# Editing a minibinder against an N-acetyltransferase

Target N-acetyltransferase sequence: METAIRQYTEKDLAAVTKIWNEVVAEGNAFPQDTPFTPEEARAFFASQTFTGVAESGGRIVGFYILHPNNAGHCAHIANASYGVSSEARGTGMGERLVRHSLEMCRKHGFVGLQFNAVVSSNTAAIRLYEKLGFVRIGTAKNGYRFKDGHYEDLFLFNKPLI

Starting 64-residue minibinder: SEPVPLDMAEAALRVARREAKYVDSPEVERKIEKLEELAKRGAALKEFGAQFRDILITINALLQ

Co-folded model of the target and the binder:
């Protein structure tokens, strides 16, 4: 199946918001625990350095957001978050989104990409990040609390791009 | 320069306040107060947008 990753535009708002809210509802990846309204999502996605969408067969099946990881003297390292529709999981979409975000990091002048909140049980994401040259640089012990009250660690990953 | 539209300012403030709940930061609260002030005086869209983006980046840096 043909899949393209391209820049988000306002026509994509409803589809991207739906995927964002699916990830939030699952409660196992994003720190956010409250879904966006459409107007909140519009403002949030418009504020990003870049928002990418994955389109397959005319449907939006994934997205990512790209922005500085920190401010000021530290703004040259990017951070990103990725969402894949439940219907498109297991298709290699996550890898394609991460690879595209690395390309866009370079185009936007970022010299590294860092993740601060990778849930320790997300073995698929961890394997992917290691495959793509990210290095685990730290662990926030018990950094994620699931809806049932149990805790897991959050891993920090970093990839230099220069 | 064009002033920020009222509906855009209100949506951005709602996002900032919701994202700020994930951190307990007096610095973020001060930045939100500044964003509120910019909205009240009808600041230029560029100035308002820059402050909003700065708030979101600051919150991201404080998330674990």

The site centred on a target helix that ran from charged E39, E40 and R42 to uncharged A43, F44, A46 and S47. Binder helix 1 covered the charged end, while helix 3 lay across the other end and reached target residues H67 to A71. All structures and binding outcomes here were computed, and none of the binders was made or assayed.

## Trial 1

The first edits were A11G+Y22K+R53Q. A11 had rested on target E39 and R53 on target S47, while Y22 touched target Q32 and hydrogen-bonded to target D33. Predicted binding improved greatly, making this the running best.

The binder shifted: Q53 hydrogen-bonded to the target S47 backbone, P5 met target R42, and D7 touched target E39 and formed a salt bridge with R42. G11 only grazed the target, K22 had no stable contact, and R18 and E19 lost hydrogen bonds. Trimming residue 11 and releasing residue 22 may have let helix 1 settle differently, though no edit was isolated.

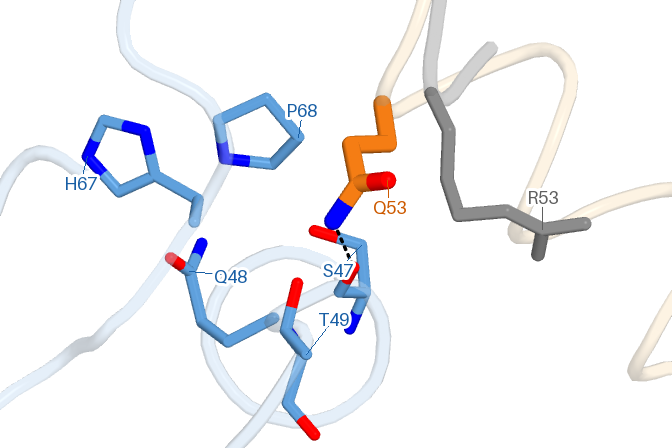
R53Q near target S47, T49 and P68, with the old side chain gray, the new one orange and target residues blue. Dashes in these pictures mark polar contacts in a single prediction; the text counts only contacts that most of the models share.

## Trial 2

M8E+R14Q+Q64F replaced a methionine lying on target R42, A43 and A46, an arginine bonded to target T37 and E40, and a glutamine touching target N116. The variant ranked far worse and could not be placed reliably. Putting a charge against alanines while removing a salt bridge was a plausible cause.

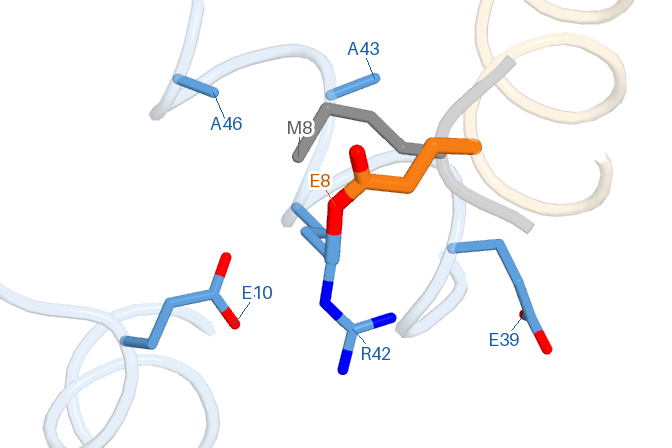
M8E beside target R42, A43 and A46.

## Trial 3

D7Q+M8Y altered the same methionine and the aspartate paired with target R42. Predicted binding was sharply reduced, with no dependable binding mode. Glutamine cannot supply the aspartate's charge, and a rigid ring may have fitted less well than flexible methionine.

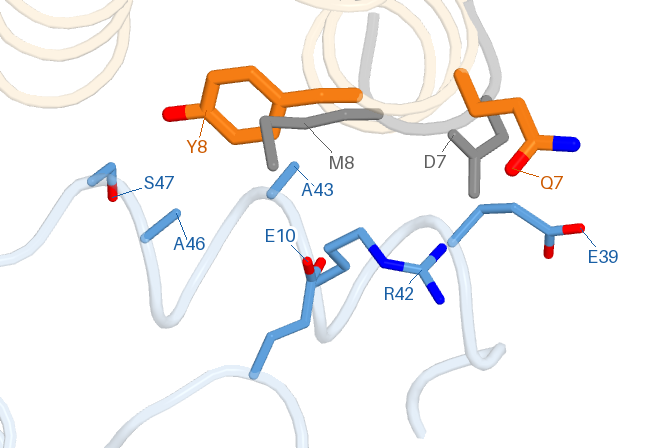
D7Q+M8Y with target E39, R42, A43 and A46.

## Trial 4

Before P5I+M8V+R18E, both P5 and M8 touched target R42, and R18 formed a salt bridge with target E40. The set was predicted to be very harmful, and the binder's position became uncertain. E18 probably repelled target E40, and valine may have lacked methionine's reach.

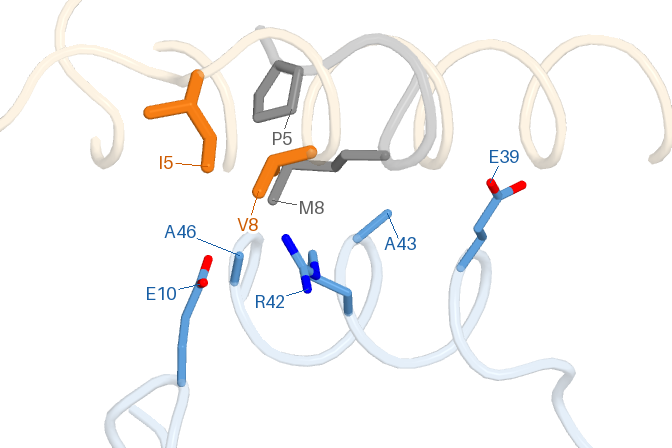
P5I+M8V near target R42, A43 and A46.

## Trial 5

A12G+I57V shortened an alanine that grazed target A43 and an isoleucine seated on target P68, N70 and A71. The design ranked better and became the running best.

Both smaller residues kept the same partners. Q53 gained a hydrogen bond to target T49 and contact with target P68, while D7 added packing against target R42. Less bulk may have allowed these residues to seat more closely.

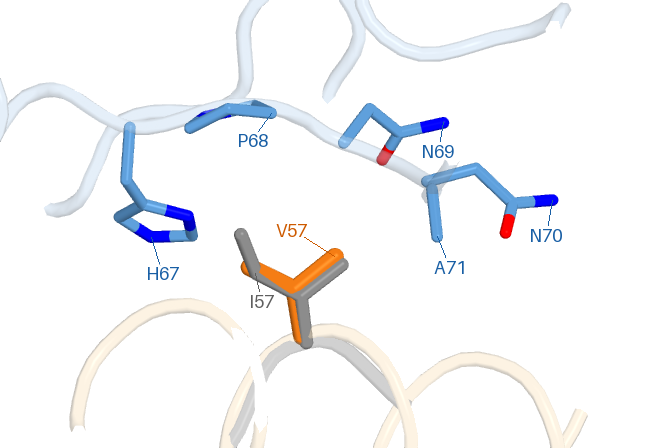
I57V against target P68, N70 and A71.

## Trial 6

In D7E+P26E+Q53R, the outgoing D7 had paired with target R42, P26 had no lasting contact, and Q53 had hydrogen-bonded to target S47 and T49. Predicted binding was reduced.

E7 lost the salt bridge despite keeping its charge, suggesting that length mattered. R53 held the target S47 backbone and touched target Q48, but lacked the bond to T49.

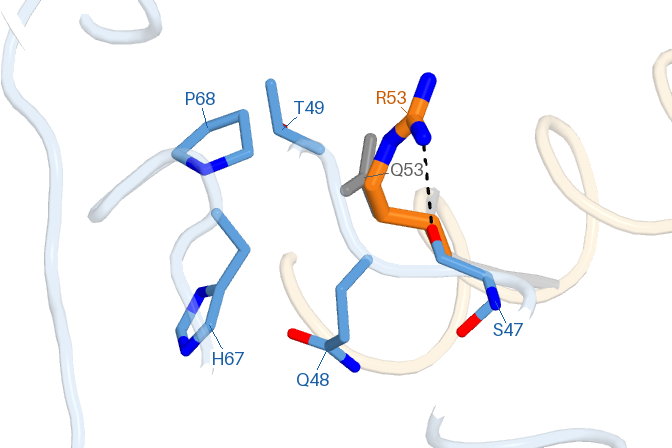
Q53R beside target S47, Q48 and T49.

## Trial 7

D7E+M8H+V57Q changed two partners of target R42 and the valine on target P68, N70 and A71. This combination ranked far worse, yielding no credible complex. More polar side chains at positions 8 and 57 may have weakened packing on both contact helices.

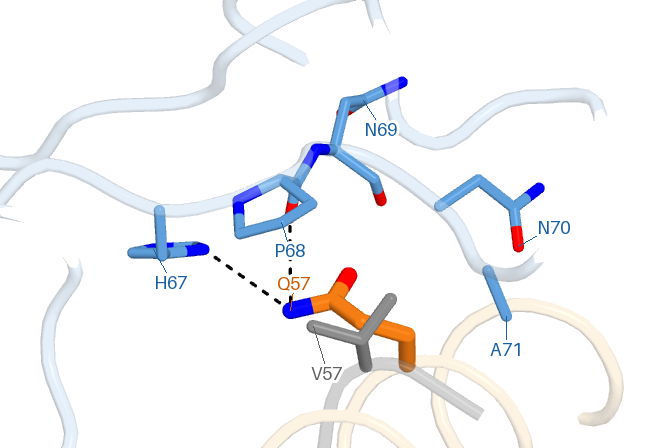
V57Q near target P68, N70 and A71.

## Trial 8

G49T+F52N replaced a glycine that brushed target S47 and a phenylalanine resting on target A43 and S47. Predicted binding was greatly reduced, and no reliable arrangement emerged. Small, polar asparagine probably could not replace the ring's broad nonpolar surface.

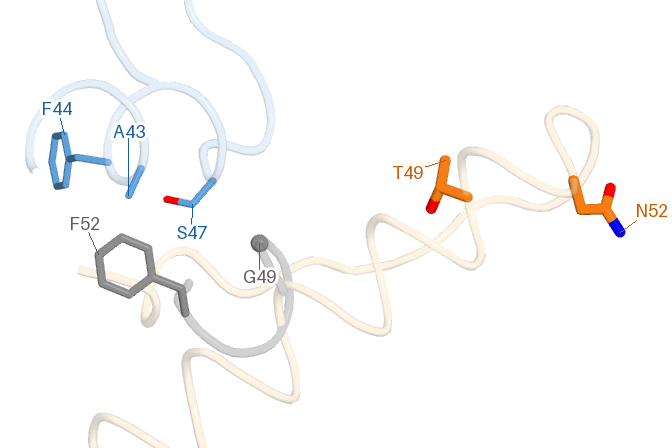
G49T+F52N overlaid on the earlier pose, with target A43, F44 and S47.

## Trial 9

R14T+Q53Y+V57W involved a salt bridge to target E40, the hydrogen bonds to target S47 and T49, and the packing around target P68. Together the edits were predicted to be very harmful, leaving the docking unresolved. Two large rings may have crowded helix 3 as helix 1 lost a charge pair.

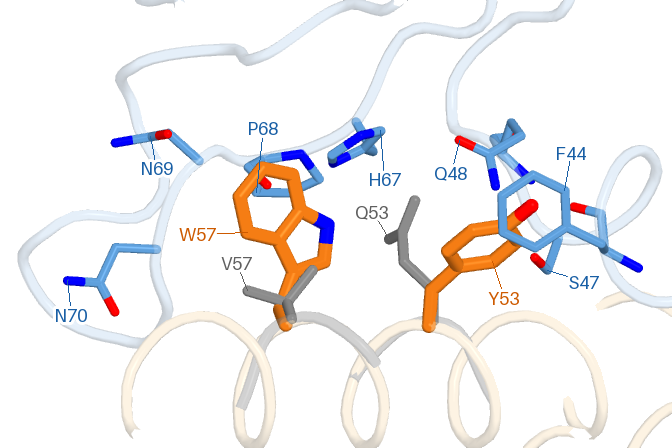
Q53Y+V57W overlaid on the earlier pose, with target S47, P68 and N70.

## Trial 10

Of the residues changed by A39K+L45Q+G49L+T58L, A39 and L45 had no stable target contact, while G49 and T58 skimmed target S47 and A71, respectively. Predicted binding improved, and all four edits entered the running best.

L49 now lay against target A43, A46 and S47, whereas the other new residues made no lasting contact. M8 gave up target A46, and Q53 gave up target P68. Leucine covering these small side chains was the likeliest benefit, although it was not tried alone.

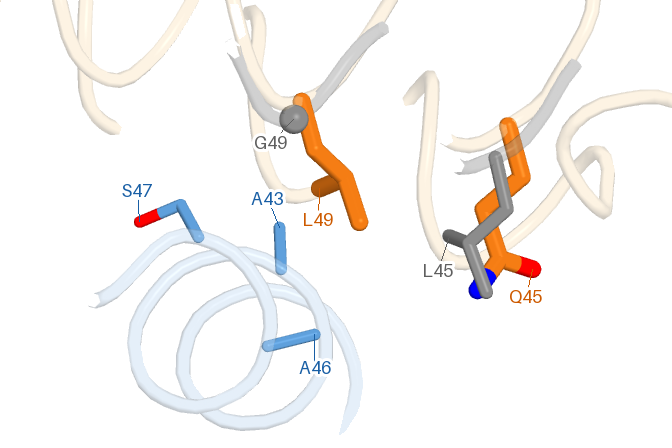
L45Q+G49L with target A43, A46 and S47.

## Trial 11

F52E+Q53R+N60G replaced the ring on target A43, F44 and S47, the glutamine bonded to target S47 and T49, and an asparagine grazing target H67. The result ranked far worse.

E52 retained only target A43, R53 again missed target T49, and G60 had no steady partner. D7 and V57 also lost some packing. A carboxylate probably suited the nonpolar patch poorly.

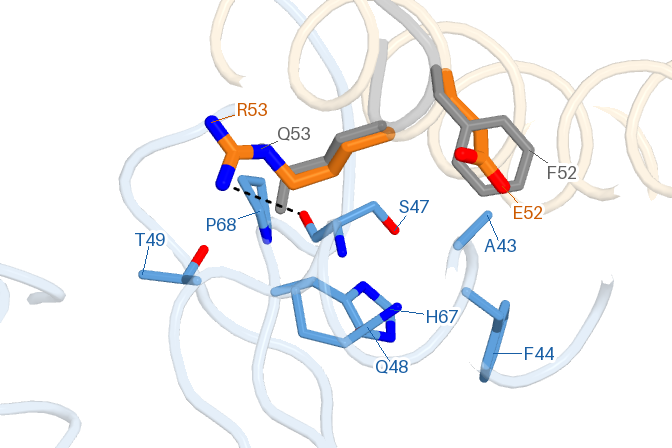
F52E+Q53R near target A43, F44, S47 and T49.

## Trial 12

F52T+Q53S+N60S put small hydroxyl side chains at the same positions, facing target F44, T49 and H67. Predicted binding was much reduced. T52 and S53 touched only target S47, and S60 made no stable contact. The replacements seemed too short to preserve the packing and hydrogen bonds.

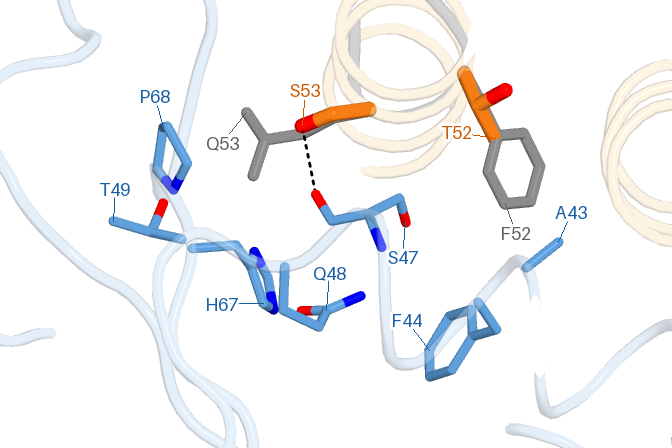
F52T+Q53S near target A43, F44, S47 and T49.

## Trial 13

M8G+F52W changed two residues that shared target A43, with M8 also on target R42 and F52 on target F44 and S47. The pair was predicted to be very harmful, and no trustworthy placement was found. Glycine removed a packing side chain, while tryptophan may have been too large.

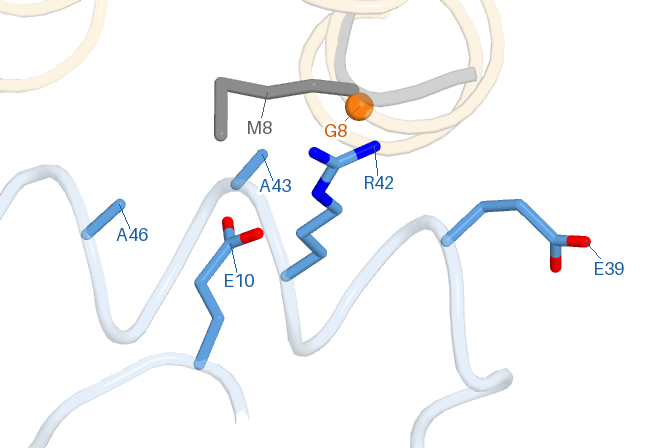
M8G overlaid on the earlier pose, with target R42, A43 and A46.

## Trial 14

R18D+F52I exchanged an arginine that touched target T34 and paired with target E40, along with the ring on target A43, F44 and S47. The variant ranked far worse, with no well-defined complex. Aspartate probably repelled target E40, and branched isoleucine may have been a poor substitute for a flat ring.

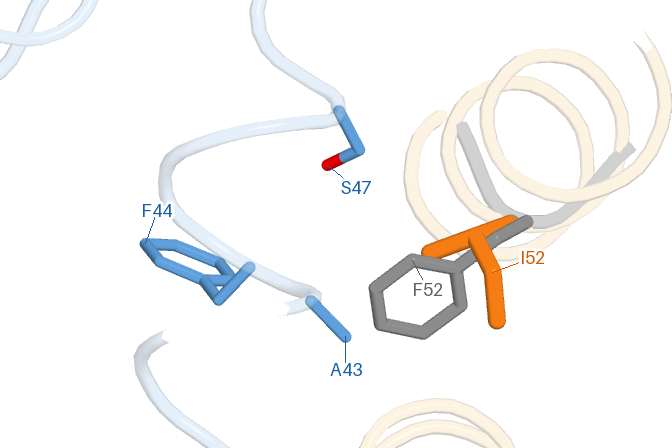
F52I overlaid on the earlier pose, with target A43, F44 and S47.

## Trial 15

D7K+R18K+N60E+A61Y altered salt-bridge partners of target R42 and E40, plus two residues lightly touching target H67 and N70. It ranked worse.

K18 preserved the bridge to target E40, Y61 settled on target N70, and E60 stayed peripheral. K7 touched only target E39, P5 left target R42, and V57 left target A71. The charge reversal beside target R42 may have outweighed the added packing.

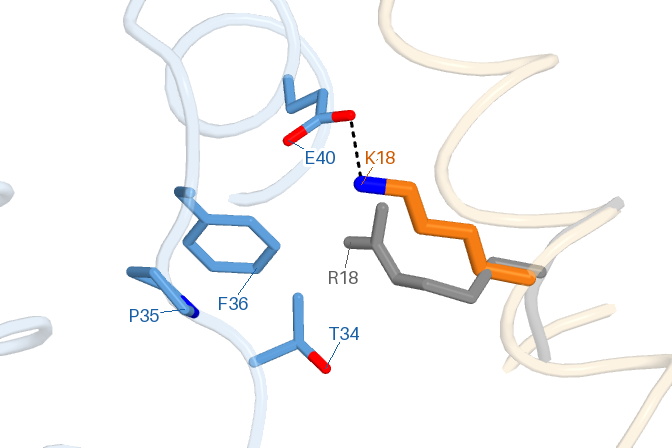
R18K beside target T34 and E40.

## Trial 16

R14P+Q64R replaced an arginine paired with target E40 and the terminal glutamine on target N116. Predicted binding was severely reduced, and the binder's orientation was uncertain. Proline could not form the salt bridge and probably also distorted helix 1.

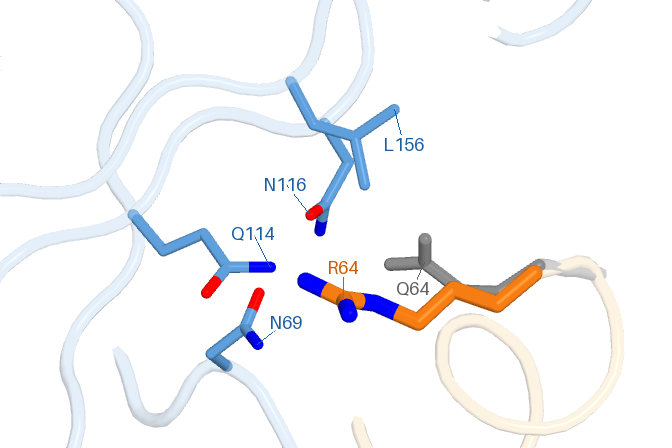
Q64R overlaid on the earlier pose, with target N69 and N116.

## The final design and what the target favored

The best design came from trial 10 and carried A11G+A12G+Y22K+A39K+L45Q+G49L+R53Q+I57V+T58L. It ranked far better than the start, and its interface was predicted with confidence.

Final sequence: SEPVPLDMAEGGLRVARREAKKVDSPEVERKIEKLEELKKRGAAQKEFLAQFQDILVLINALLQ

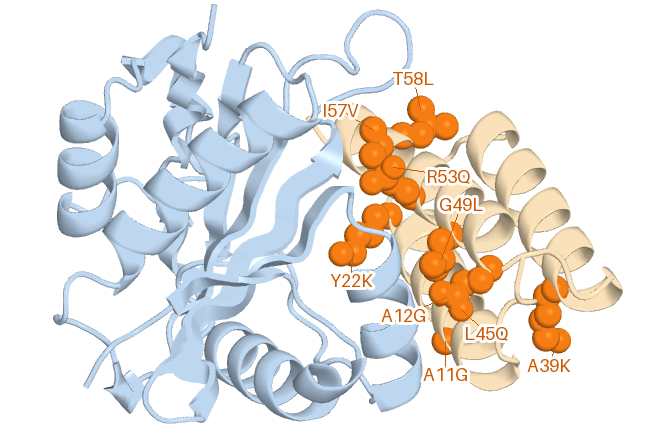
The final complex, with the target pale blue, the binder pale orange and side chains that differ from the start as orange spheres.

On binder helix 1, the predictions favored complementary charges: a short acid, D7, for target R42, and basic R14 and R18 for target E40. Flexible M8 covered target R42 and A43, V15 lay on target F36 and E40, and glycines at positions 11 and 12 accompanied gains.

On helix 3, they favored nonpolar packing around a hydrogen-bonding glutamine. L49, F52 and L56 covered the target patch of A43, F44, A46 and S47, Q53 bonded to the target S47 backbone and T49, and compact V57 met target P68, N70 and A71. At the edges, P5 and Q64 touched target R42 and N116, respectively.

The predictions argued against removing or reversing the paired charges, lengthening D7, replacing M8, F52 or Q53, and placing a polar or very bulky residue at position 57. Because every trial combined edits, these preferences for individual positions remained inferences.